The target is a bacterial L-rhamnose 1-epimerase, an enzyme that interconverts the alpha and beta forms of the sugar rhamnose.

Target sequence: MSPRAPQRHAFVVGVRPEHRERYLDLHRAVWPQVEQTLREANITNYSIFLTGDTLFAYYEYVGDDHEADLARVAADPVSQEWWTHTDPCQRRIAEERVPGALWQPIDEIWHLS

The binder is a minibinder of 76 residues, starting from this sequence: DLTIKQLLGAAERQVSGFEELRELSREALKNPDNVSKSIVEEIIKAYEKEKEEGKFDSVVIRIFEMLIEKLEKQHQ

Predicted structure:
């Protein structure tokens, strides 16, 4: 049985300067149920990086139906409450590939396994 | 396994840049166990318009397809 190769996903969003410290403080102790919902959605190796006022997110997906798993995450009530704290700290970027979304997907241009 | 309330919550957040759909989702959230037929029809119409214009990613499409299926069953 061959292991399933992970799908890699990366995104960018801005952080509001006046809420930068709050955003960092929230991520020092992400709620355990938010973390568990992500694990149950087959998401692994999830990191958020910061430089200046720009946040970069990266995760790998190892499941069978990415859209269904992400829909389950999006519908989770605890995760929705969590986002009421994090969303106000974030800022939409000027170039939107997905109209109206906070986190914007970015292209992978190279990979070494 | 997802409820109408849960799917409306997901939809409302995911369409924050689509004011009509966001407002319709918020209106439906006032009474998720009994969404009026007229609101269901408005949601379907607004969703299909924006989807046809290619404005949604695949996760947003999945959320709305699940939501609309359940809303239509609510009025069977």
């Amino acid at each position: 049985m061959s292991p399933r190769a992970p799908q890699r996903h990366a995104f960018v969003v801005g952080v509001r300067p006046e809420h930068r410290e709050r955003y960092l403080d929230l991520h020092r102790a992400v709620w355990p149920q938010v973390e568990q919902t992500l694990r149950e959605a087959n998401i692994t190796n999830y990191s958020i990086f910061l430089t200046g006022d720009t946040l970069f997110a990266y995760y790998e997906y190892v499941g069978d139906d990415h859209e269904a798993d992400l829909a389950r995450v999006a519908a989770d009530p605890v995760s929705q409450e969590w986002w009421t704290h994090t969303d106000p700290c974030q800022r939409r970027i000027a170039e939107e590939r997905v109209p109206g979304a906070l986190w914007q997907p970015i292209d992978e241009i190279w990979h070494l396994s | 396994d997802l409820t109408i309330k849960q799917l409306l919550g997901a939809a409302e957040r995911q369409v924050s840049g689509f004011e009509e759909l966001r407002e319709l989702s918020r209106e439906a959230l006032k009474n998720p166990d009994n969404v009026s037929k007229s609101i269901v029809e408005e949601i379907i119409k607004a969703y299909e318009k924006e989807k046809e214009e290619g404005k949604f990613d695949s996760v947003v499409i999945r959320i709305f397809e699940m939501l609309i299926e359940k809303l239509e069953k609510q009025h069977q």

The site is mostly helical. It runs from the target's acidic Asp65 and Glu67, across a nonpolar stretch of Ala68, Leu70, Ala71, Ala74 and Ala75, to Pro77, Gln80, Trp83 and Asp87. A target loop adds Arg92, Val98, Pro99 and Gly100. The binder faces this surface with its first and fourth helices and nearby loops.

All structures here are computed, and every binding outcome is a prediction from a modeled interface, not a measurement.

## Round 1: Ala10Phe and Arg13Lys

Q: Is the binder with Ala10Phe and Arg13Lys predicted to bind worse than the starting design?

A: Yes, far worse. In the starting binder's first helix, Ala10 rests on target Ala74 and Ala75, while Arg13 lies against target Trp83 and forms a salt bridge with Asp87. The variant cannot be placed reliably on the target, so its contacts are unknown. A phenyl ring may not fit where a methyl group sat, but either mutation could be responsible.

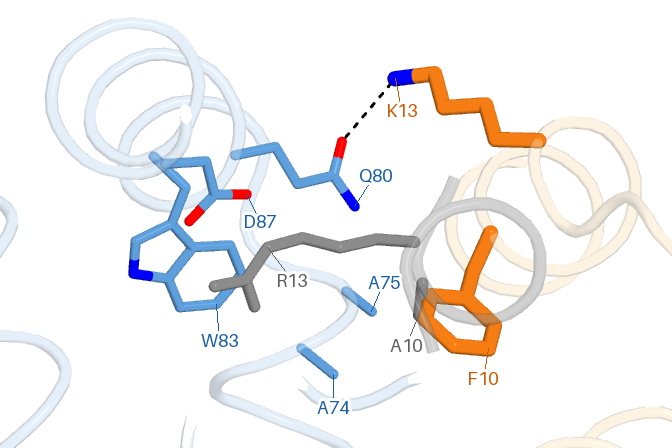
Ala10Phe and Arg13Lys, with old side chains in gray, new ones in orange, and target Ala74, Ala75, Gln80, Trp83 and Asp87 in blue. Here and below, any dashes link polar atoms that lie close in one sampled model; the description keeps to bonds found in a majority of the models.

## Round 2: Arg13Lys and Lys55Arg

Q: Should we expect weaker binding from Arg13Lys and Lys55Arg than from the starting design?

A: Yes, the prediction is much weaker. Lys13 lies against target Gln80 instead of Trp83 and Asp87, and binder Gln6 leaves target Ala75. Binder loop position 55 only grazes target Pro99 with either side chain. Positive charge alone seems insufficient at position 13, perhaps because arginine's flat guanidinium group suits both an aromatic ring and a carboxylate.

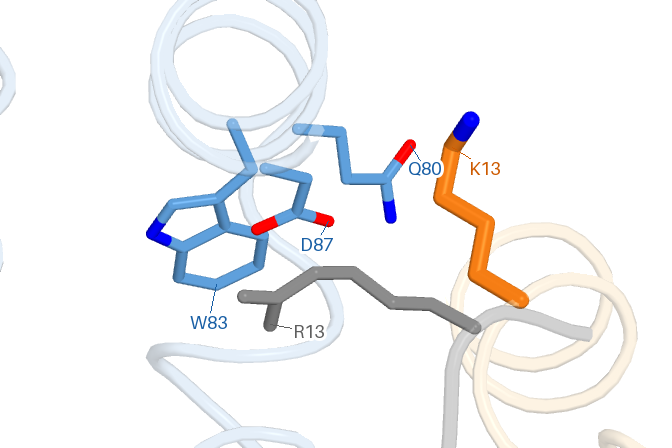
Arg13Lys beside target Gln80, Trp83 and Asp87.

## Round 3: Gly17Leu and Arg62Tyr

Q: For predicted binding, is Gly17Leu with Arg62Tyr an improvement or a regression from the starting design?

A: A large regression. In a binder loop, Leu17 meets target Arg92 and Gly100, where glycine hardly made contact. In the fourth helix, Tyr62 covers target Glu67, Ala68 and Ala71 but cannot keep arginine's salt bridge to Asp65. The added packing may not repay the lost charge pair, or the loop may miss glycine's flexibility.

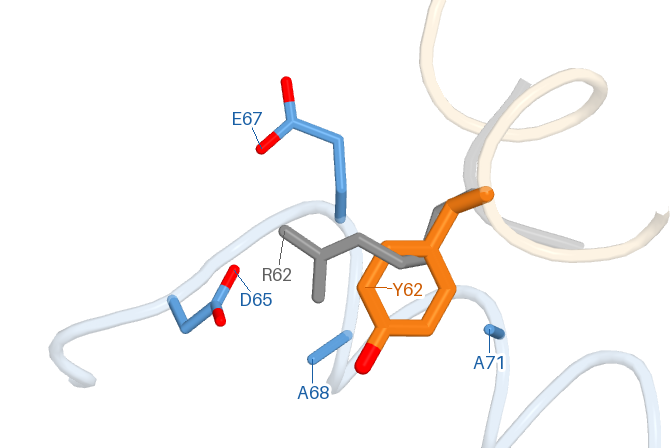
Arg62Tyr beside target Asp65, Glu67, Ala68 and Ala71.

## Round 4: Arg13Thr and Asp57Trp

Q: Is modeled binding worse with Arg13Thr and Asp57Trp than in the starting design?

A: Yes, by a wide margin. The short Thr13 touches target Gln80 and gives up Trp83 and Asp87. Loop residue Trp57 gains target Leu70 and Val98, and binder Gln14 gains Ala74, but binder Leu2 and Gln6 leave target Ala75 and Arg62 leaves Ala68. Once more, new nonpolar contact does not appear to offset the losses.

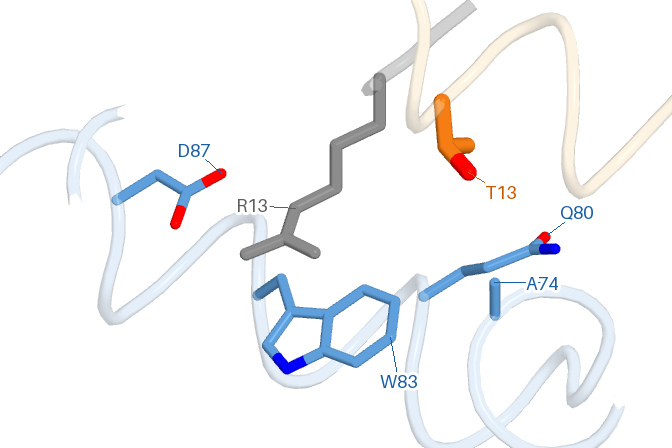
Arg13Thr beside target Ala74, Gln80, Trp83 and Asp87.

## Round 5: Gly9Ala and Ser58Lys

Q: In choosing what to keep, should we expect Gly9Ala with Ser58Lys to bind worse than the starting design?

A: No, it is predicted to bind about the same, and the starting design stays. Ala9 in the first helix only brushes target Gln80, as glycine did. Lys58 in the fourth helix loses serine's hydrogen bond to target Glu67 but still lies against it, and binder Met66 gains target Ala68. These small changes may cancel.

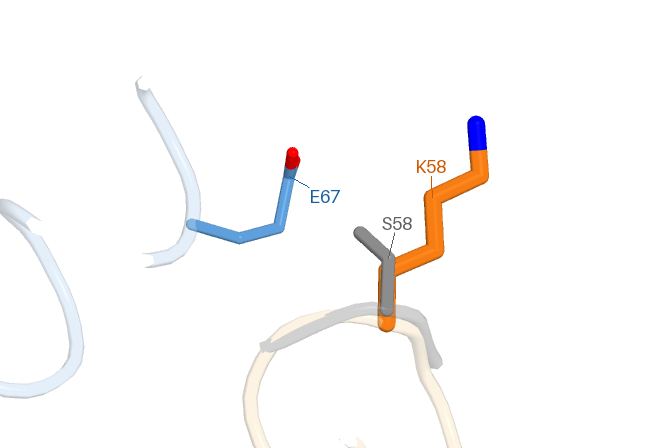
Ser58Lys beside target Glu67.

## Round 6: Phe18Met and Ile63Val

Q: Do Phe18Met and Ile63Val improve on the starting design or set it back?

A: They set predicted binding far back. In the binder loop, Phe18 rests on target Pro99, which Met18 scarcely reaches. In the fourth helix, Val63 keeps the contact with target Ala71 using a smaller side chain. Aromatic rings pair well with proline, so thinner packing is a plausible cause, even though binder Gln6 and Met66 gain target Pro77 and Ala68, respectively.

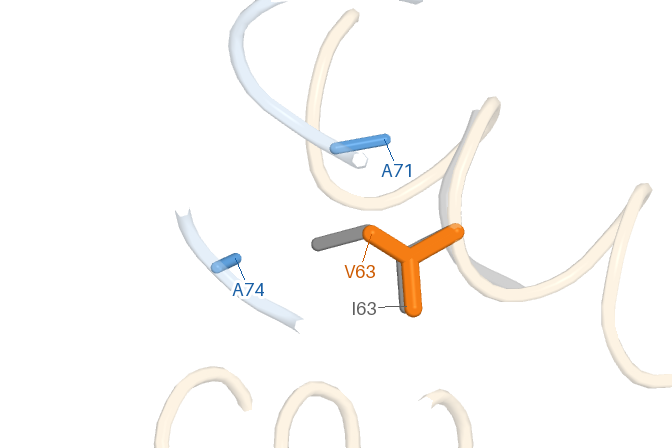
Ile63Val beside target Ala71 and Ala74.

## Round 7: Arg13Gly and Gln14Ser

Q: Is the variant with Arg13Gly and Gln14Ser predicted to bind worse than the starting design?

A: Yes, far worse. Neither new residue holds a lasting contact. Arginine's links to target Trp83 and Asp87 vanish, as does glutamine's faint touch on Ala74, and binder Gln6 leaves target Ala75. Glycine may also loosen the first helix.

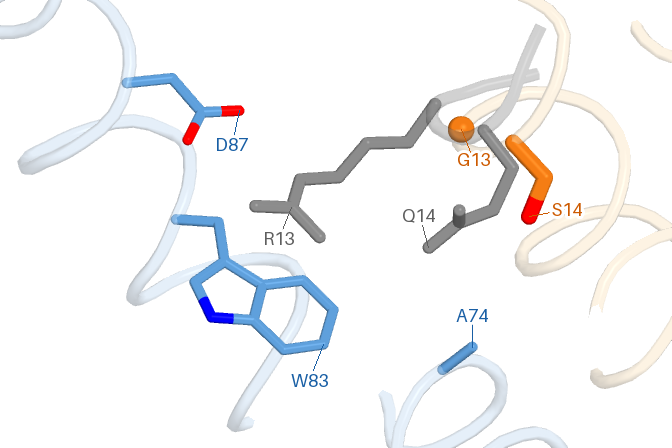
Arg13Gly and Gln14Ser beside target Ala74, Trp83 and Asp87.

## Round 8: Gln6Asn and Ser58Lys

Q: Should Gln6Asn with Ser58Lys bind less well than the starting design?

A: No, it is predicted to bind better, and both mutations carry forward. In the first helix, Asn6 keeps glutamine's contact with target Ala75 and adds Pro77 and a backbone hydrogen bond to Gln80. Lys58 again lies on target Glu67 without serine's hydrogen bond. Binder Met66 gains target Ala68, while Leu2 loses Ala75. Since Ser58Lys brought no net gain alongside Gly9Ala, a closer fit of the shorter asparagine is the likelier explanation, though neither mutation is tested alone.

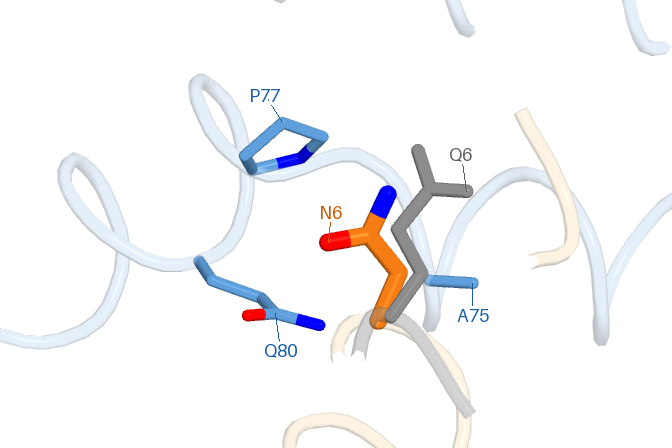
Gln6Asn beside target Ala75, Pro77 and Gln80.

## Round 9: Asn6Tyr and Arg13Pro

Q: Is Asn6Tyr with Arg13Pro an improvement or a regression relative to the best design so far?

A: A large predicted regression. No trustworthy arrangement of the complex emerges. The mutations replace the binder residues that engage target Ala75, Pro77, Gln80, Trp83 and Asp87. Proline could distort the first helix, and tyrosine could crowd the interface.

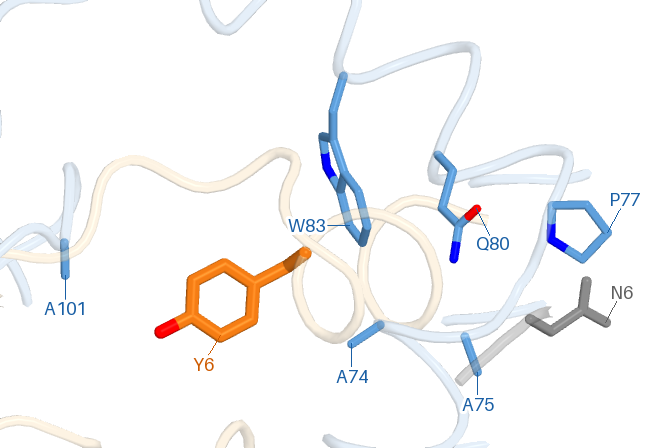
Asn6Tyr, with the variant laid onto the earlier design's pose, near target Ala75, Pro77, Gln80 and Trp83.

## Round 10: Asn6Gln and Gln14Met

Q: Does Asn6Gln with Gln14Met fall below the best design so far in predicted binding?

A: Yes, far below. The restored Gln6 holds target Ala75 but loses Pro77 and the hydrogen bond to Gln80. Further along the helix, Met14 settles on target Ala74, while binder Met66 leaves target Ala68 and Ala71. This fits a preference for asparagine at position 6, although Met14 may share the blame.

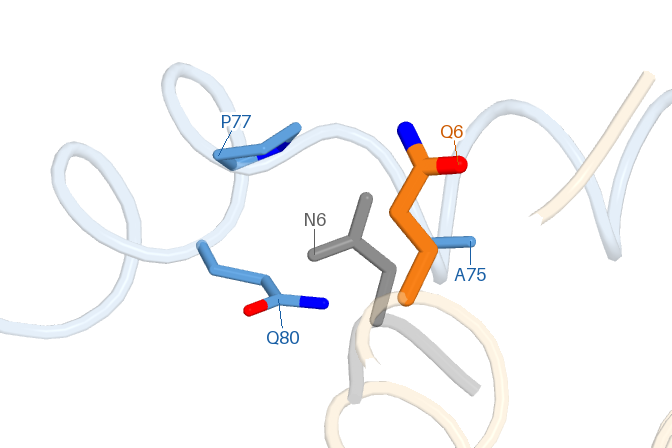
Asn6Gln beside target Ala75, Pro77 and Gln80.

## Round 11: Asn6Gly and Arg62Lys

Q: Would we expect Asn6Gly with Arg62Lys to bind worse than the best design so far?

A: No, the predictions are comparable, and neither mutation is kept. Gly6 loses packing against target Ala75 and Pro77 but retains the backbone hydrogen bond to Gln80, and binder Leu7 picks up Ala75. Lys62 preserves the salt bridge to target Asp65 and adds Ala71 to its contacts. Keeping these polar links may be why the variant holds level.

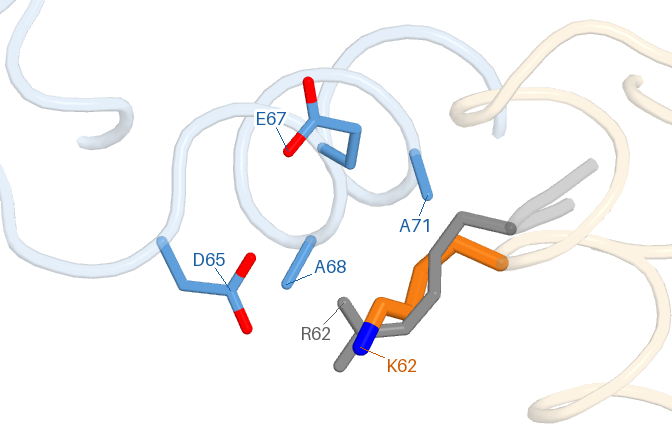
Arg62Lys beside target Asp65, Glu67, Ala68 and Ala71.

## Round 12: Leu7Phe and Asp57Lys

Q: Are Leu7Phe and Asp57Lys a step forward or back from the best design so far?

A: A long step back in predicted binding. Phe7 in the first helix makes fuller contact with target Ala75 than leucine, but Lys57 loses the contact with target Val98 that Asp57 now makes. Binder Ser16 loses its hydrogen bond to target Gly100, and Met66 leaves Ala71, while binder Leu2 and Arg62 gain packing. Reversing the loop's charge or adding the ring may shift the binder unfavorably.

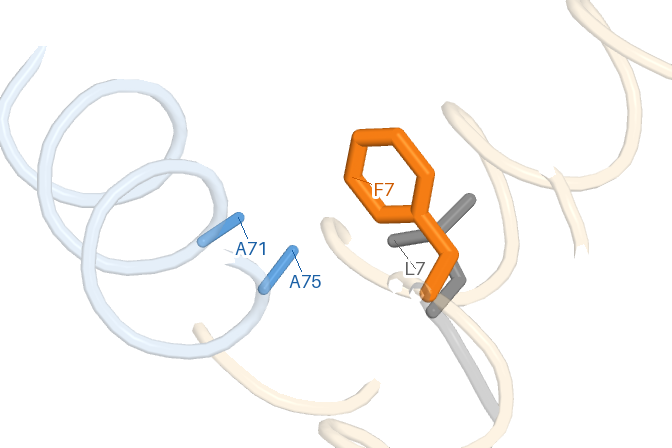
Leu7Phe beside target Ala71 and Ala75.

## Round 13: Leu2Glu and Lys55Ile

Q: Is computed binding worse with Leu2Glu and Lys55Ile than in the best design so far?

A: Yes, much worse. Near the binder's N-terminus, Leu2 leans on target Arg72, whereas Glu2 finds no stable partner despite its complementary charge. Ile55 moves from the edge of target Val98 and Pro99 to His66 and Leu70, and binder Phe56 meets target Phe11 and Pro105. These contacts suggest a changed seating that brings no net benefit.

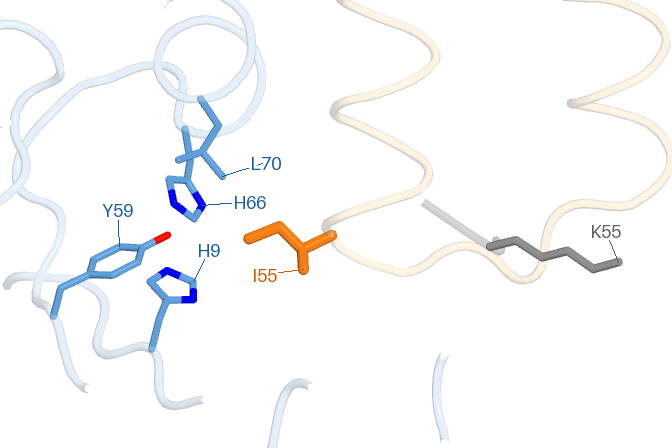
Lys55Ile, with the old binder laid onto the new pose, near target His9, Tyr59, His66 and Leu70.

## Round 14: Lys55Ile and Val59Asp

Q: Should Lys55Ile with Val59Asp bind more weakly than the best design so far?

A: Yes, predicted binding is far weaker, and the variant's placement is too uncertain to give contacts. Val59 in the binder's fourth helix sits against target Glu67 and Leu70. Aspartate would put a negative charge beside an acid and a nonpolar side chain, a likely mismatch. Lys55Ile may contribute too.

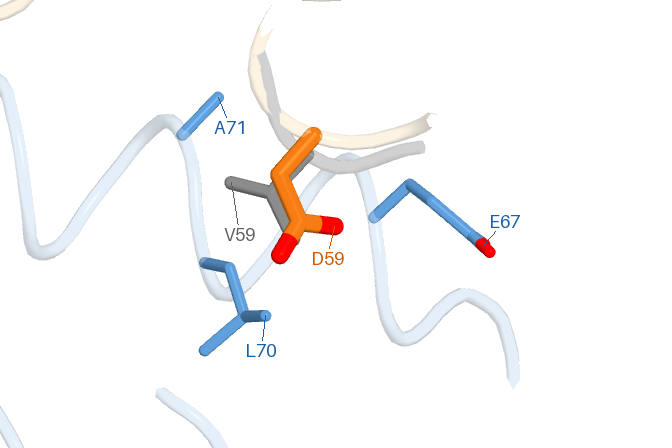
Val59Asp beside target Glu67, Leu70 and Ala71.

## Round 15: Asn6Ile and Arg62Lys

Q: Is Asn6Ile with Arg62Lys a gain or a loss against the best design so far?

A: A large predicted loss, with no dependable model of the complex. This variant differs from that of round 11 only in having isoleucine instead of glycine at binder position 6, which isolates Ile6 as the problem. Its branched bulk may block a close approach to target Ala75, Pro77 and Gln80.

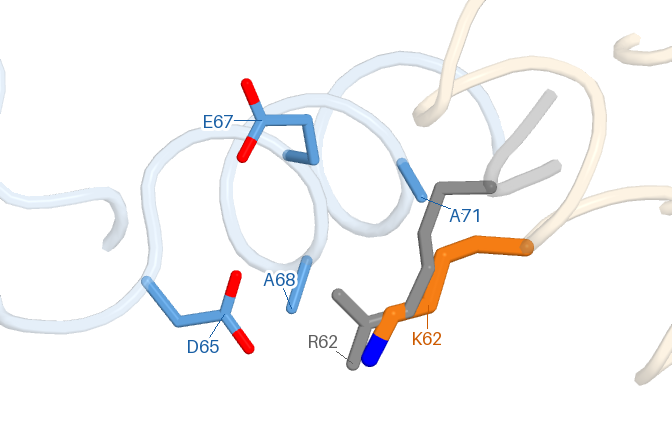
Arg62Lys with target Asp65, Glu67, Ala68 and Ala71.

## Round 16: Asn6Thr and Arg62Lys

Q: Is Asn6Thr with Arg62Lys predicted to bind worse than the best design so far?

A: Yes, worse. Thr6 keeps asparagine's contacts and adds a hydrogen bond to the backbone of target Ala75, so its own contacts do not explain the drop. Lys62 touches target Glu67, Ala68 and Ala71 but lacks the salt bridge to Asp65 that it made alongside Gly6. Threonine, branched like isoleucine, may strain the helix or nudge the binder enough to break that pair.

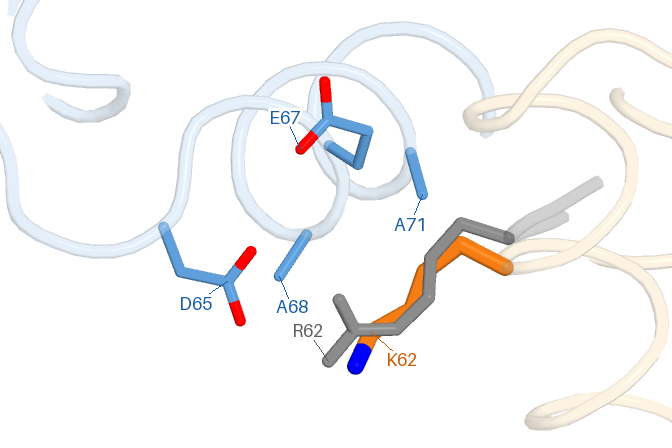
Arg62Lys near target Asp65, Glu67, Ala68 and Ala71.

## Round 17: Leu2Asp and Ser16Val

Q: When sorting designs, should we expect Leu2Asp with Ser16Val to trail the best design so far?

A: Yes, it is predicted to bind worse. Asp2, like glutamate before it, loses target Arg72. In the binder loop, Val16 lacks the hydroxyl that bonded to the backbone of target Gly100. Binder Met66 also leaves target Ala68 and Ala71, though Arg62 gains Ala71. Any of these losses could matter.

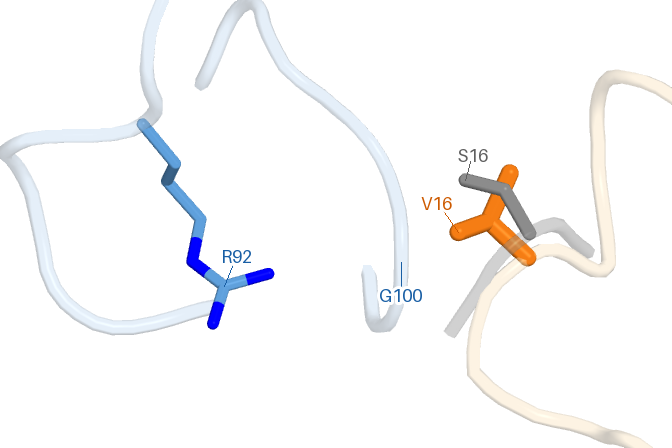
Ser16Val beside target Arg92 and Gly100.

## Round 18: Gly9Lys and Gly17His

Q: Is Gly9Lys with Gly17His an improvement or a regression over the best design so far?

A: A predicted improvement, and both mutations carry forward. Where the glycines hardly reached the target, Lys9 now lies along target Gln80 and His17 rests on Gly100. Filling these gaps appears to outweigh losing binder Ala10's contact with target Ala75 and Ser16's hydrogen bond to Gly100. Lysine may also steady the helix, but the credit cannot be divided between the mutations.

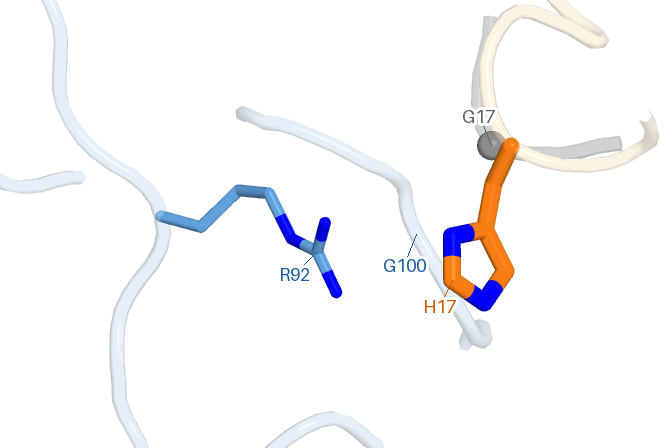
Gly17His beside target Arg92 and Gly100.

## Round 19: Lys55Met and Asp57Trp

Q: Is modeled binding worse with Lys55Met and Asp57Trp than in the best design so far?

A: Yes, far worse. Met55 trades a faint touch on target Pro99 for Phe11, His66 and Leu70, while Trp57 loses Val98 and finds no steady replacement. Binder Asn6 leaves target Ala75 but gains Pro77 and a hydrogen bond to Gln80, and binder Met66 leaves target Ala68. As in round 13, a more hydrophobic loop may draw the binder into a less favorable position.

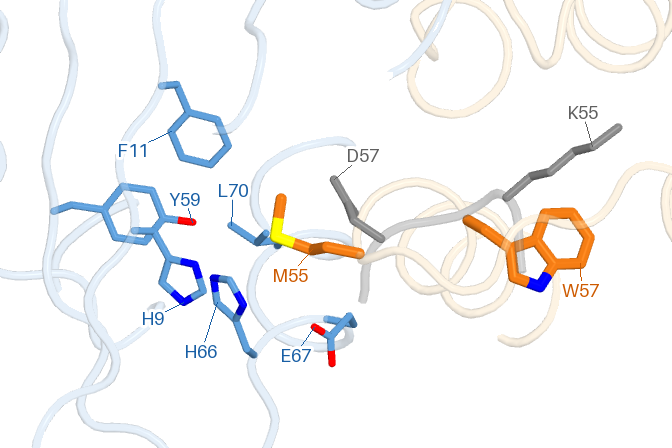
Lys55Met and Asp57Trp, with the old binder laid onto the new pose, near target Phe11, His66, Glu67 and Leu70.

## What the predictions favor

The best design overall comes from round 18. It carries Gln6Asn, Gly9Lys, Gly17His and Ser58Lys, has a confidently modeled interface, and is predicted to bind far better than the start.

Final sequence: DLTIKNLLKAAERQVSHFEELRELSREALKNPDNVSKSIVEEIIKAYEKEKEEGKFDKVVIRIFEMLIEKLEKQHQ

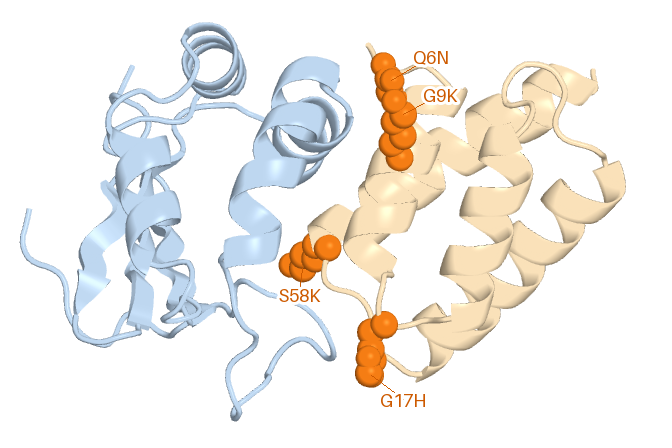
The final complex, with the target in pale blue, the binder in pale orange, and side chains that differ from the start as orange spheres.

The predictions favor a binder with a salt bridge at each end of the helical site. Binder Arg13 pairs with target Asp87 and lies against Trp83, and every variant replacing it fares far worse, though always with a second mutation. Binder position 62 appears to need a positive charge for target Asp65, with arginine holding the pair more consistently than lysine.

Between these anchors, binder Ala10, Val59, Ile63 and Met66 supply nonpolar packing against the target's alanines and Leu70. Binder position 6 favors asparagine, with its backbone hydrogen bond to target Gln80, and glycine is tolerated alongside Lys62. Around the edge, the favored design places Leu2 on target Arg72, Lys9 on Gln80, His17 on Gly100, Asp57 on Val98 and Lys58 on Glu67.

The predictions argue against bulky or beta-branched residues at binder position 6. Less directly, since the mutations come in pairs, they disfavor acids at positions 2 and 59, aromatic rings at 7 and 10, trimming Phe18 and Ile63, and hydrophobic replacements at 55 and 57. Added packing is favored only in designs that also keep the salt bridges to target Asp65 and Asp87.